Researcher: What is the target, and where does the binder sit?

Modeller: It is an OmpA/MotB family protein from Sphingomonadales, possibly a single domain. The site spans an exposed strand edge, a neighbouring helix and nearby loops.

Researcher: The target sequence is: MLALREGAAKIARIRQLVEQRMAADRRLQRLMRQVRMVETSDGVQIDLVDDADFSMFALGTTILTDEARALLGLIGARIAQDRGRLAVRGHTDALPYRPGARVNNWSLSAGRAEATRQALLSEGVAAARFRRIEGVAETEPLIGGDPADPRNRRISILLAD

The starting design, a 94-residue minibinder, is: MKKYVKITVETEDGLLNIIYVPLDADVEDVVAFLARFLKRQPGISEDEQKDALEEFAEILEKLLSADDDDDDDEAEYKIRVPGVVIKLKLVKVN

Folding the sequences together gives this model.
Amino acid sequence: MLALREGAAKIARIRQLVEQRMAADRRLQRLMRQVRMVETSDGVQIDLVDDADFSMFALGTTILTDEARALLGLIGARIAQDRGRLAVRGHTDALPYRPGARVNNWSLSAGRAEATRQALLSEGVAAARFRRIEGVAETEPLIGGDPADPRNRRISILLAD
Amino acid sequence: MKKYVKITVETEDGLLNIIYVPLDADVEDVVAFLARFLKRQPGISEDEQKDALEEFAEILEKLLSADDDDDDDEAEYKIRVPGVVIKLKLVKVN
Repeated sequence: MLALREGAAKIARIRQLVEQRMAADRRLQRLMRQVRMVETSDGVQIDLVDDADFSMFALGTTILTDEARALLGLIGARIAQDRGRLAVRGHTDALPYRPGARVNNWSLSAGRAEATRQALLSEGVAAARFRRIEGVAETEPLIGGDPADPRNRRISILLAD
Repeated sequence: MKKYVKITVETEDGLLNIIYVPLDADVEDVVAFLARFLKRQPGISEDEQKDALEEFAEILEKLLSADDDDDDDEAEYKIRVPGVVIKLKLVKVN
């Protein structure tokens, strides 16, 4: 009961900060559609989810898009005020490796998780907060019935209690 | 039901770097990834890096060659160098 109340309070405070910023920037309103927050037994999980019209990273790279950087700036500012440990997990869809690409899903997911950590560091999140950086490739799909769905590409940030 | 090699690299600051590598991965690509990581770590001599990478490659080739008739033992392999512990384990996900 109390642990769930604390998680809900953290989510509410993140949403409050977002709502204040959204009044000043309509692009942030659209970008927040890509954010999912859920209470877990380990803390608050914040998922930044791709779709057909939005990508966290430029195709086949670990380079954050301008939209992703803006989104991480917003969320990162709030995370920096928190004290909990952090884990970052990178996920890919299960599309086959193409011959012209020099990266594969395991390396891509690992690199994207690290790029996310670097972006959060630049927003003032202390390095000592990070416990785990994980590249899980396609092993944990969000959309189980369609492994190629772009929504399987996501960054998951666990803000632990 | 898919098998992967879970590689965990823990540094002195307690940070865990974890990747899941599929069985069809190119050994040279995975070794190159670890080599770049070790090169950035302080306090590991070139000989220690070379020895660790050779041991890593040997273990990785063994694990990537695993099939269903291998035993169910979920043995974990460890390689230690100054400031870094590398673990490899065959795991089944989904």

How do they meet?

Modeller: The binder's second strand pairs with the target backbone from Arg131 to Gly135, while its first helix lies against the target's Trp106. Nothing here has been made or measured; structures and outcomes alike are computed.

Researcher: Each candidate builds on the parent sequence, the best design so far. Take I19L with F33I. The binder's Ile19, on the second strand, and Phe33, on the first helix, both touch the target's Trp106.

Modeller: Predicted affinity falls sharply, and no reliable complex emerges. The fit around the tryptophan may depend on shape as well as hydrophobicity, but neither mutation can be singled out.

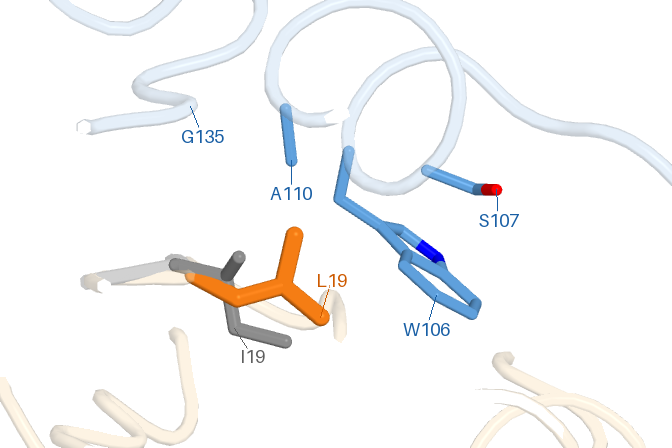
I19L near the target's Trp106, Ala110 and Gly135, with the old side chain gray, the new one orange and target residues blue. In every panel, a dashed line is a polar contact in that particular model; a bond that most other predictions lack is treated as absent in the text.

Researcher: What about Y20W? The binder's Tyr20 pairs its backbone with the target's Gly135 and rests against Val136.

Modeller: It ranks about the same, so the parent sequence stays. Tryptophan keeps both interactions and adds contact and a hydrogen bond with the target's Glu134, to no evident benefit. Either aromatic seems acceptable.

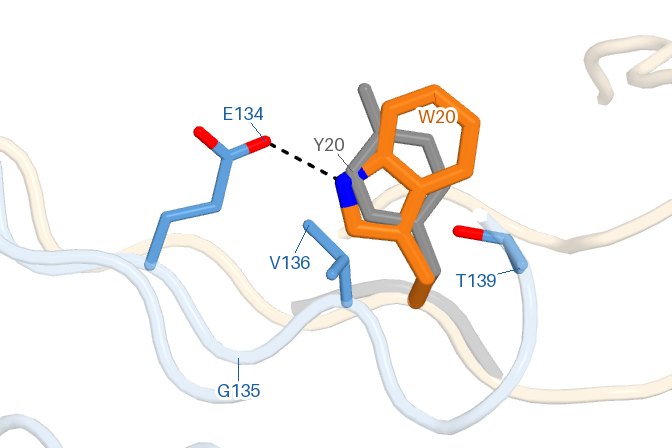
Y20W beside the target's Glu134, Gly135 and Val136.

Researcher: And V30F? Val30, on the binder's first helix, touches the target's Trp106.

Modeller: That is predicted to weaken binding greatly, and the binder's placement becomes uncertain. A phenyl ring probably needs more room than this spot offers.

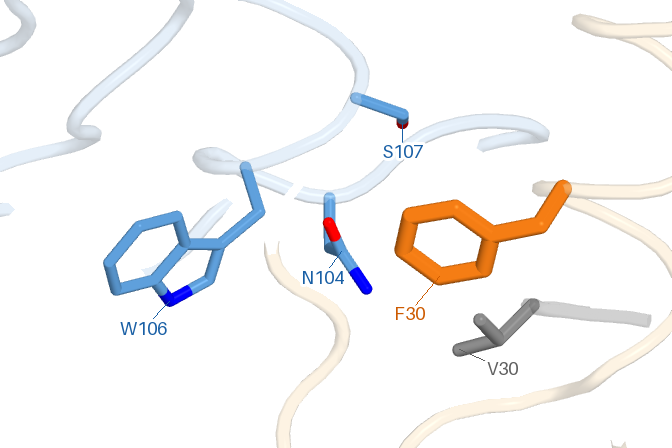
V30F with the target's Asn104, Trp106 and Ser107.

Researcher: L15S changes a second-strand leucine that lies along the target's Phe130, Arg131, Arg132 and Ile133.

Modeller: The candidate is far inferior by the score, with no dependable docking. Small, polar serine presumably cannot cover the nonpolar surface that leucine buries.

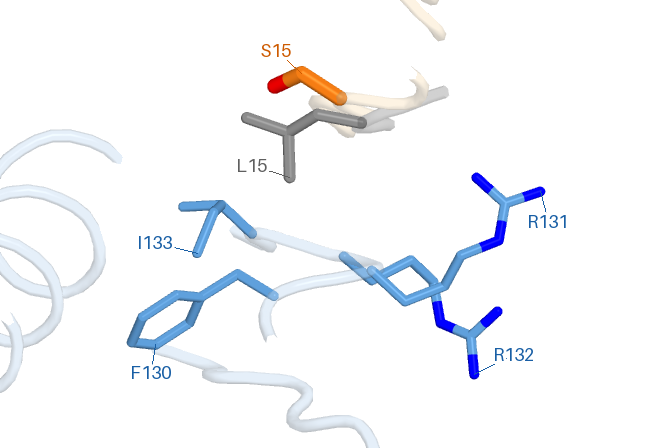
L15S, overlaid on the parent's pose, with target residues Phe130 to Ile133.

Researcher: Consider L16H with I19Y. The binder's Leu16 makes backbone hydrogen bonds to the target's Arg131 and Ile133 and touches Arg131 and Arg132; Ile19 meets Trp106.

Modeller: Predicted affinity is much lower, and the arrangement cannot be trusted. Both mutations put rings on the pairing strand, which may disrupt its fit, though their effects are inseparable here.

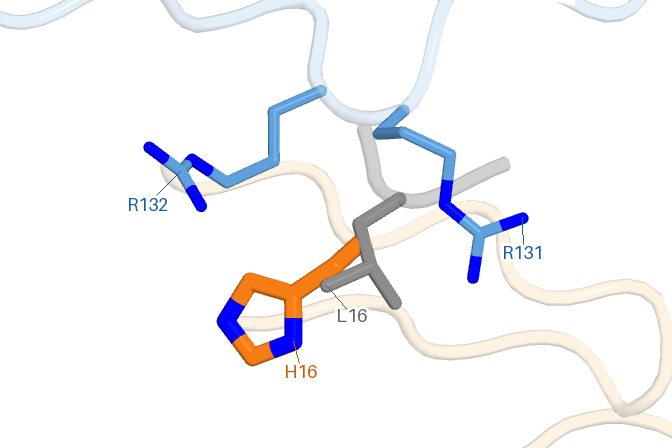
L16H next to the target's Arg131 and Arg132.

Researcher: How about I18M with D29N? The binder's Ile18 pairs with the target's Ile133 and Gly135 and contacts Arg132 and Glu134. Asp29, on the first helix, only grazes the target's Asn104 and Trp106.

Modeller: This ranks far worse and yields no convincing complex. Isoleucine branches at its beta carbon, which favors strands, so flexible methionine may loosen the pairing. Losing the aspartate's charge could also matter.

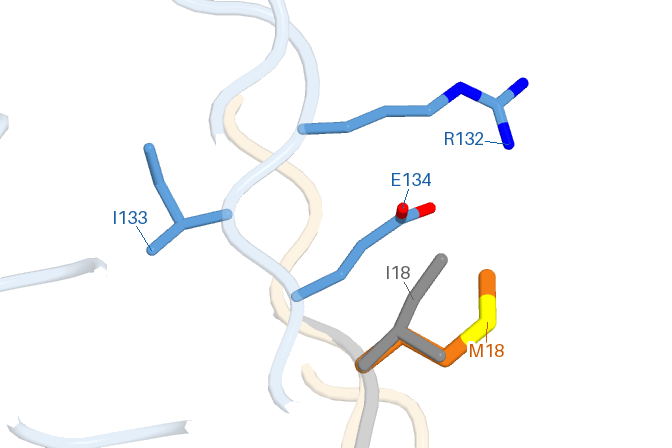
I18M alongside the target's Arg132, Ile133 and Glu134.

Researcher: V21L adds one carbon to a binder strand residue touching the target's Trp106.

Modeller: Predicted affinity drops steeply, leaving the binding mode unresolved. Leucine reaches farther and lacks valine's beta branch, which suggests a tight space or a need for strand rigidity.

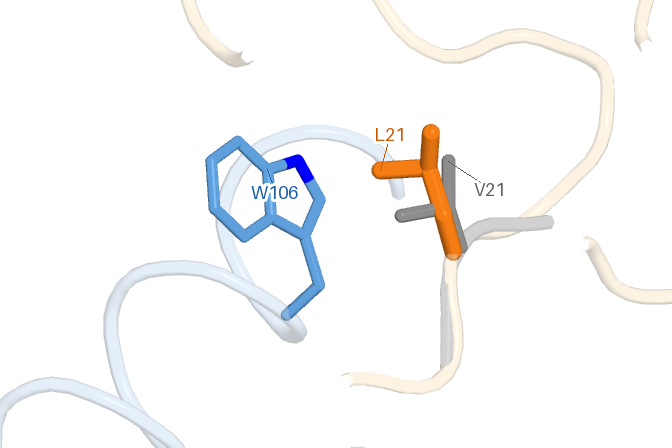
V21L and the target's Trp106.

Researcher: What does L16Y do alone, replacing the binder leucine against the target's Arg131 and Arg132?

Modeller: It is predicted to weaken binding severely, with no settled position on the target. Tyrosines often stack well on arginines, but both rings tried here accompany large losses, so an aliphatic chain seems to fit better.

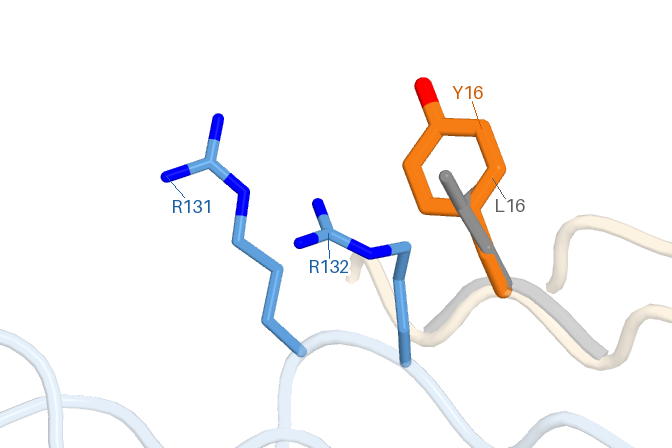
L16Y beside the target's Arg131 and Arg132.

Researcher: And L15F, at the binder leucine spanning the target's Phe130 to Ile133?

Modeller: It ranks worse, though less drastically than serine. Phenylalanine keeps those contacts and also reaches the target's Arg117, so the contacts don't explain the loss. The position probably wants a hydrophobe of leucine's shape.

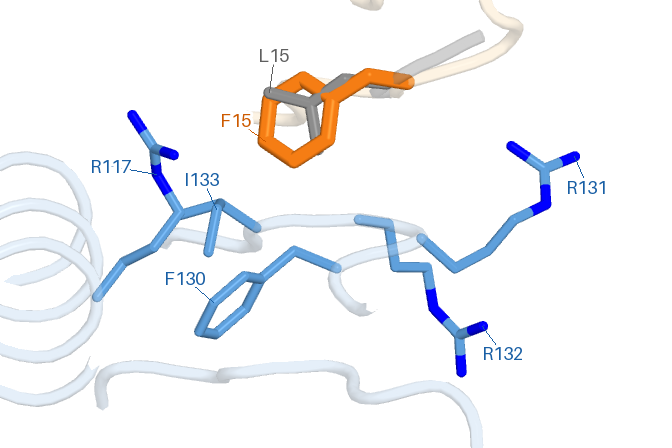
L15F among the target's Arg117 and Phe130 to Ile133.

Researcher: N17Y alters a residue on the binder's pairing strand that just brushes the target's Ile133.

Modeller: Predicted affinity rises, and this becomes the parent sequence. Tyrosine lies against the target's Ile133 and Glu114 and hydrogen-bonds to Glu114 and Arg117. Its ring likely fills space that asparagine leaves open, carrying a hydroxyl to the charged residues of the target helix.

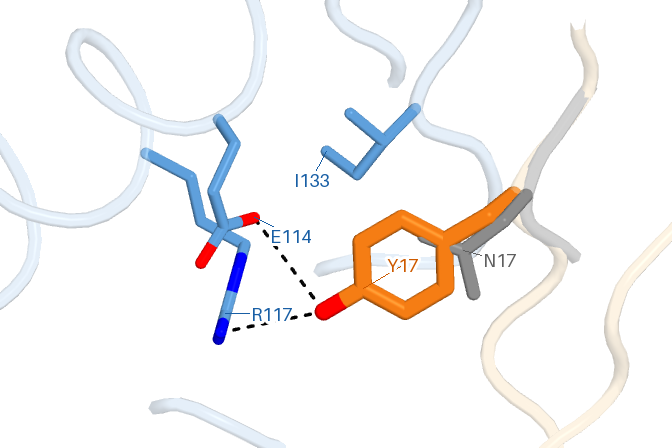
N17Y with the target's Glu114, Arg117 and Ile133.

Researcher: What of I19V with G83D? In this parent, the binder's Ile19 touches the target's Trp106 and Ala110, while Gly83, in a loop, makes no lasting contact.

Modeller: The candidate is superior by the score, and both mutations carry forward. Val19 retains Trp106 but loses Ala110 in this model; Asp83 has no steady partner on the target. Unlike leucine or tyrosine, valine preserves the beta branch, which may suit the strand, but the gain could come from either mutation.

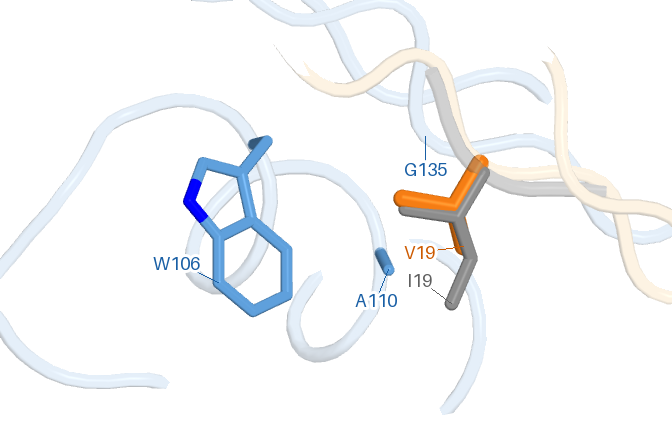
I19V near the target's Trp106, Ala110 and Gly135.

Researcher: Then V9A with E12P, in the binder's first strand and the following loop. Neither original residue touches the target consistently.

Modeller: Together they are predicted to strengthen binding, giving a new parent sequence. Neither replacement makes steady contact, but the binder's Tyr17 regains its contact and hydrogen bond with the target's Glu114, apparently unsteady in the preceding parent. Proline might stiffen the turn into the pairing strand, though neither mutation is isolated.

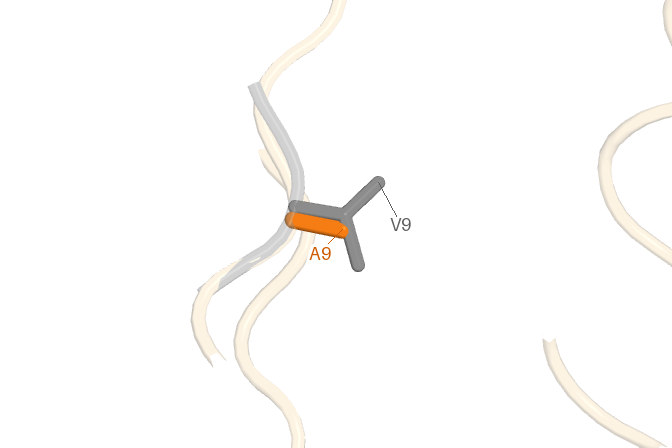
V9A, with no target residue close enough to draw.

Researcher: And E54K with K89R? These sit in the binder's second helix and fourth strand, also without persistent target contact.

Modeller: Predicted affinity is essentially unchanged, and neither is kept. The new side chains also stay off the interface, which probably explains why even a charge reversal matters little.

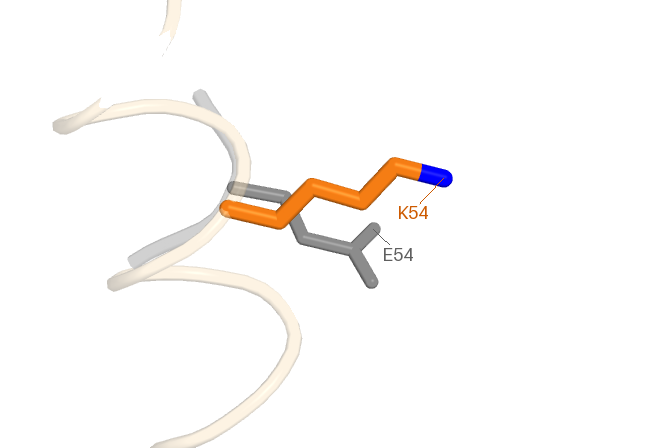
E54K, with no target residue within drawing range.

Researcher: Take I18N with F33M. The binder's Ile18 pairs with the target strand and touches Glu134; Phe33 now covers the target's Trp106, Ser107 and Ala110.

Modeller: The pair is inferior by the score. Asn18 keeps the backbone pairing and Glu134 contact, adding a hydrogen bond there, but Met33 touches only Trp106. The binder's Asp29 gains contact with Trp106, while Val19 loses Ala110, which it touches in the parent. Thinner coverage of the target helix or asparagine's weak strand preference could be responsible.

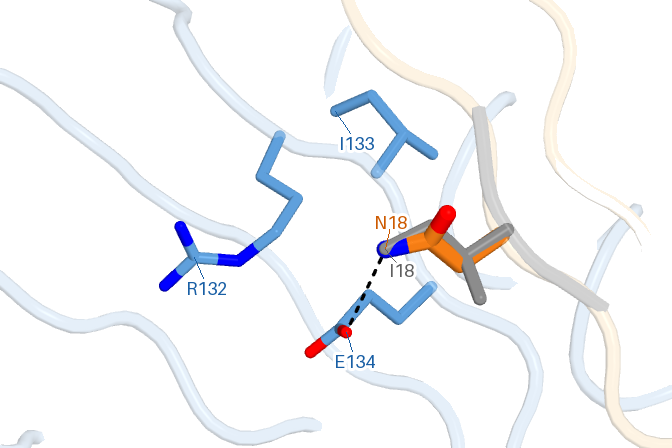
I18N beside the target's Arg132, Ile133 and Glu134.

Researcher: What about D29F with V30L, in the binder's first helix? Asp29 skims the target's Asn104 and Trp106, and Val30 rests on Trp106.

Modeller: Predicted affinity is lower, so the parent sequence stands. Phe29 contacts Trp106 and Ser107, and Leu30 keeps Trp106, but the binder's Phe33 loses the target's Ala110. Extra bulk from either mutation may shift the helix, consistent with the V30F result.

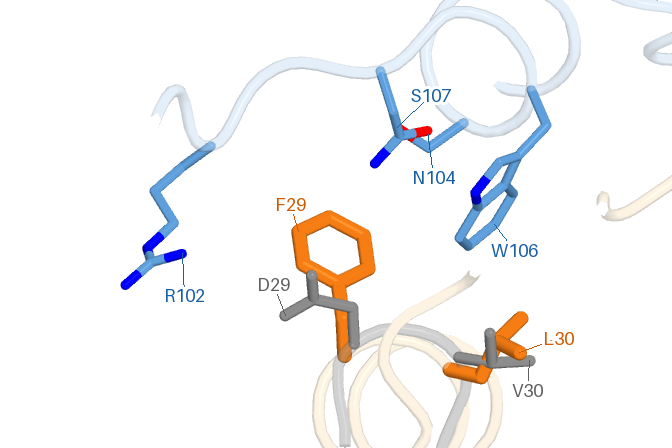
D29F and V30L with the target's Arg102, Asn104, Trp106 and Ser107.

Researcher: Which design is best overall?

Modeller: The one carrying V9A, E12P, N17Y, I19V and G83D. It ranks far better than the start, and its interface is predicted with confidence.

Its sequence is: MKKYVKITAETPDGLLYIVYVPLDADVEDVVAFLARFLKRQPGISEDEQKDALEEFAEILEKLLSADDDDDDDEAEYKIRVPDVVIKLKLVKVN

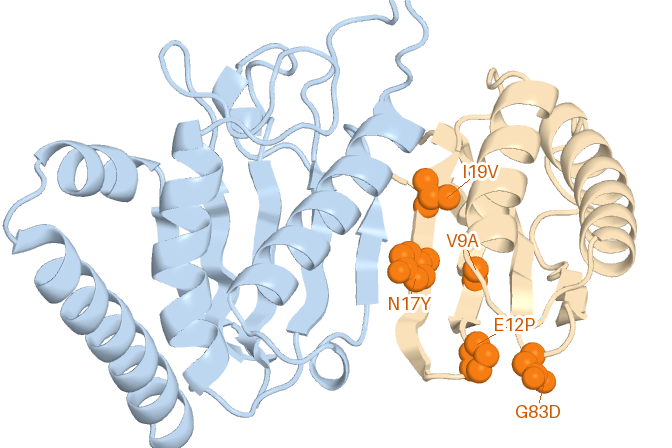
The final complex, with the target pale blue, the binder pale orange and side chains differing from the start as orange spheres.

Researcher: So what does this target want from a binder?

Modeller: The predictions favor a strand whose backbone pairs with the target's Arg131, Ile133 and Gly135 through binder positions 16, 18 and 20. Along it, they favor leucine at 15 and 16, isoleucine at 18, and tyrosine or tryptophan at 20. Tyrosine at 17, reaching the target's Glu114 and Arg117, is the one gain traceable to a single mutation.

Around the target's Trp106, they favor a close-fitting hydrophobic cluster: compact, beta-branched residues at binder positions 19, 21 and 30, with Pro22 and Phe33 alongside. The evidence for 18, 19 and 33 comes only from paired mutations. The binder's Tyr4 and Val93 also touch the target's Thr139, but are never varied.

The predictions argue against serine or phenylalanine at 15, rings at 16, and larger side chains at 21 or 30. Added contacts alone do not ensure higher predicted affinity when the fit is already close.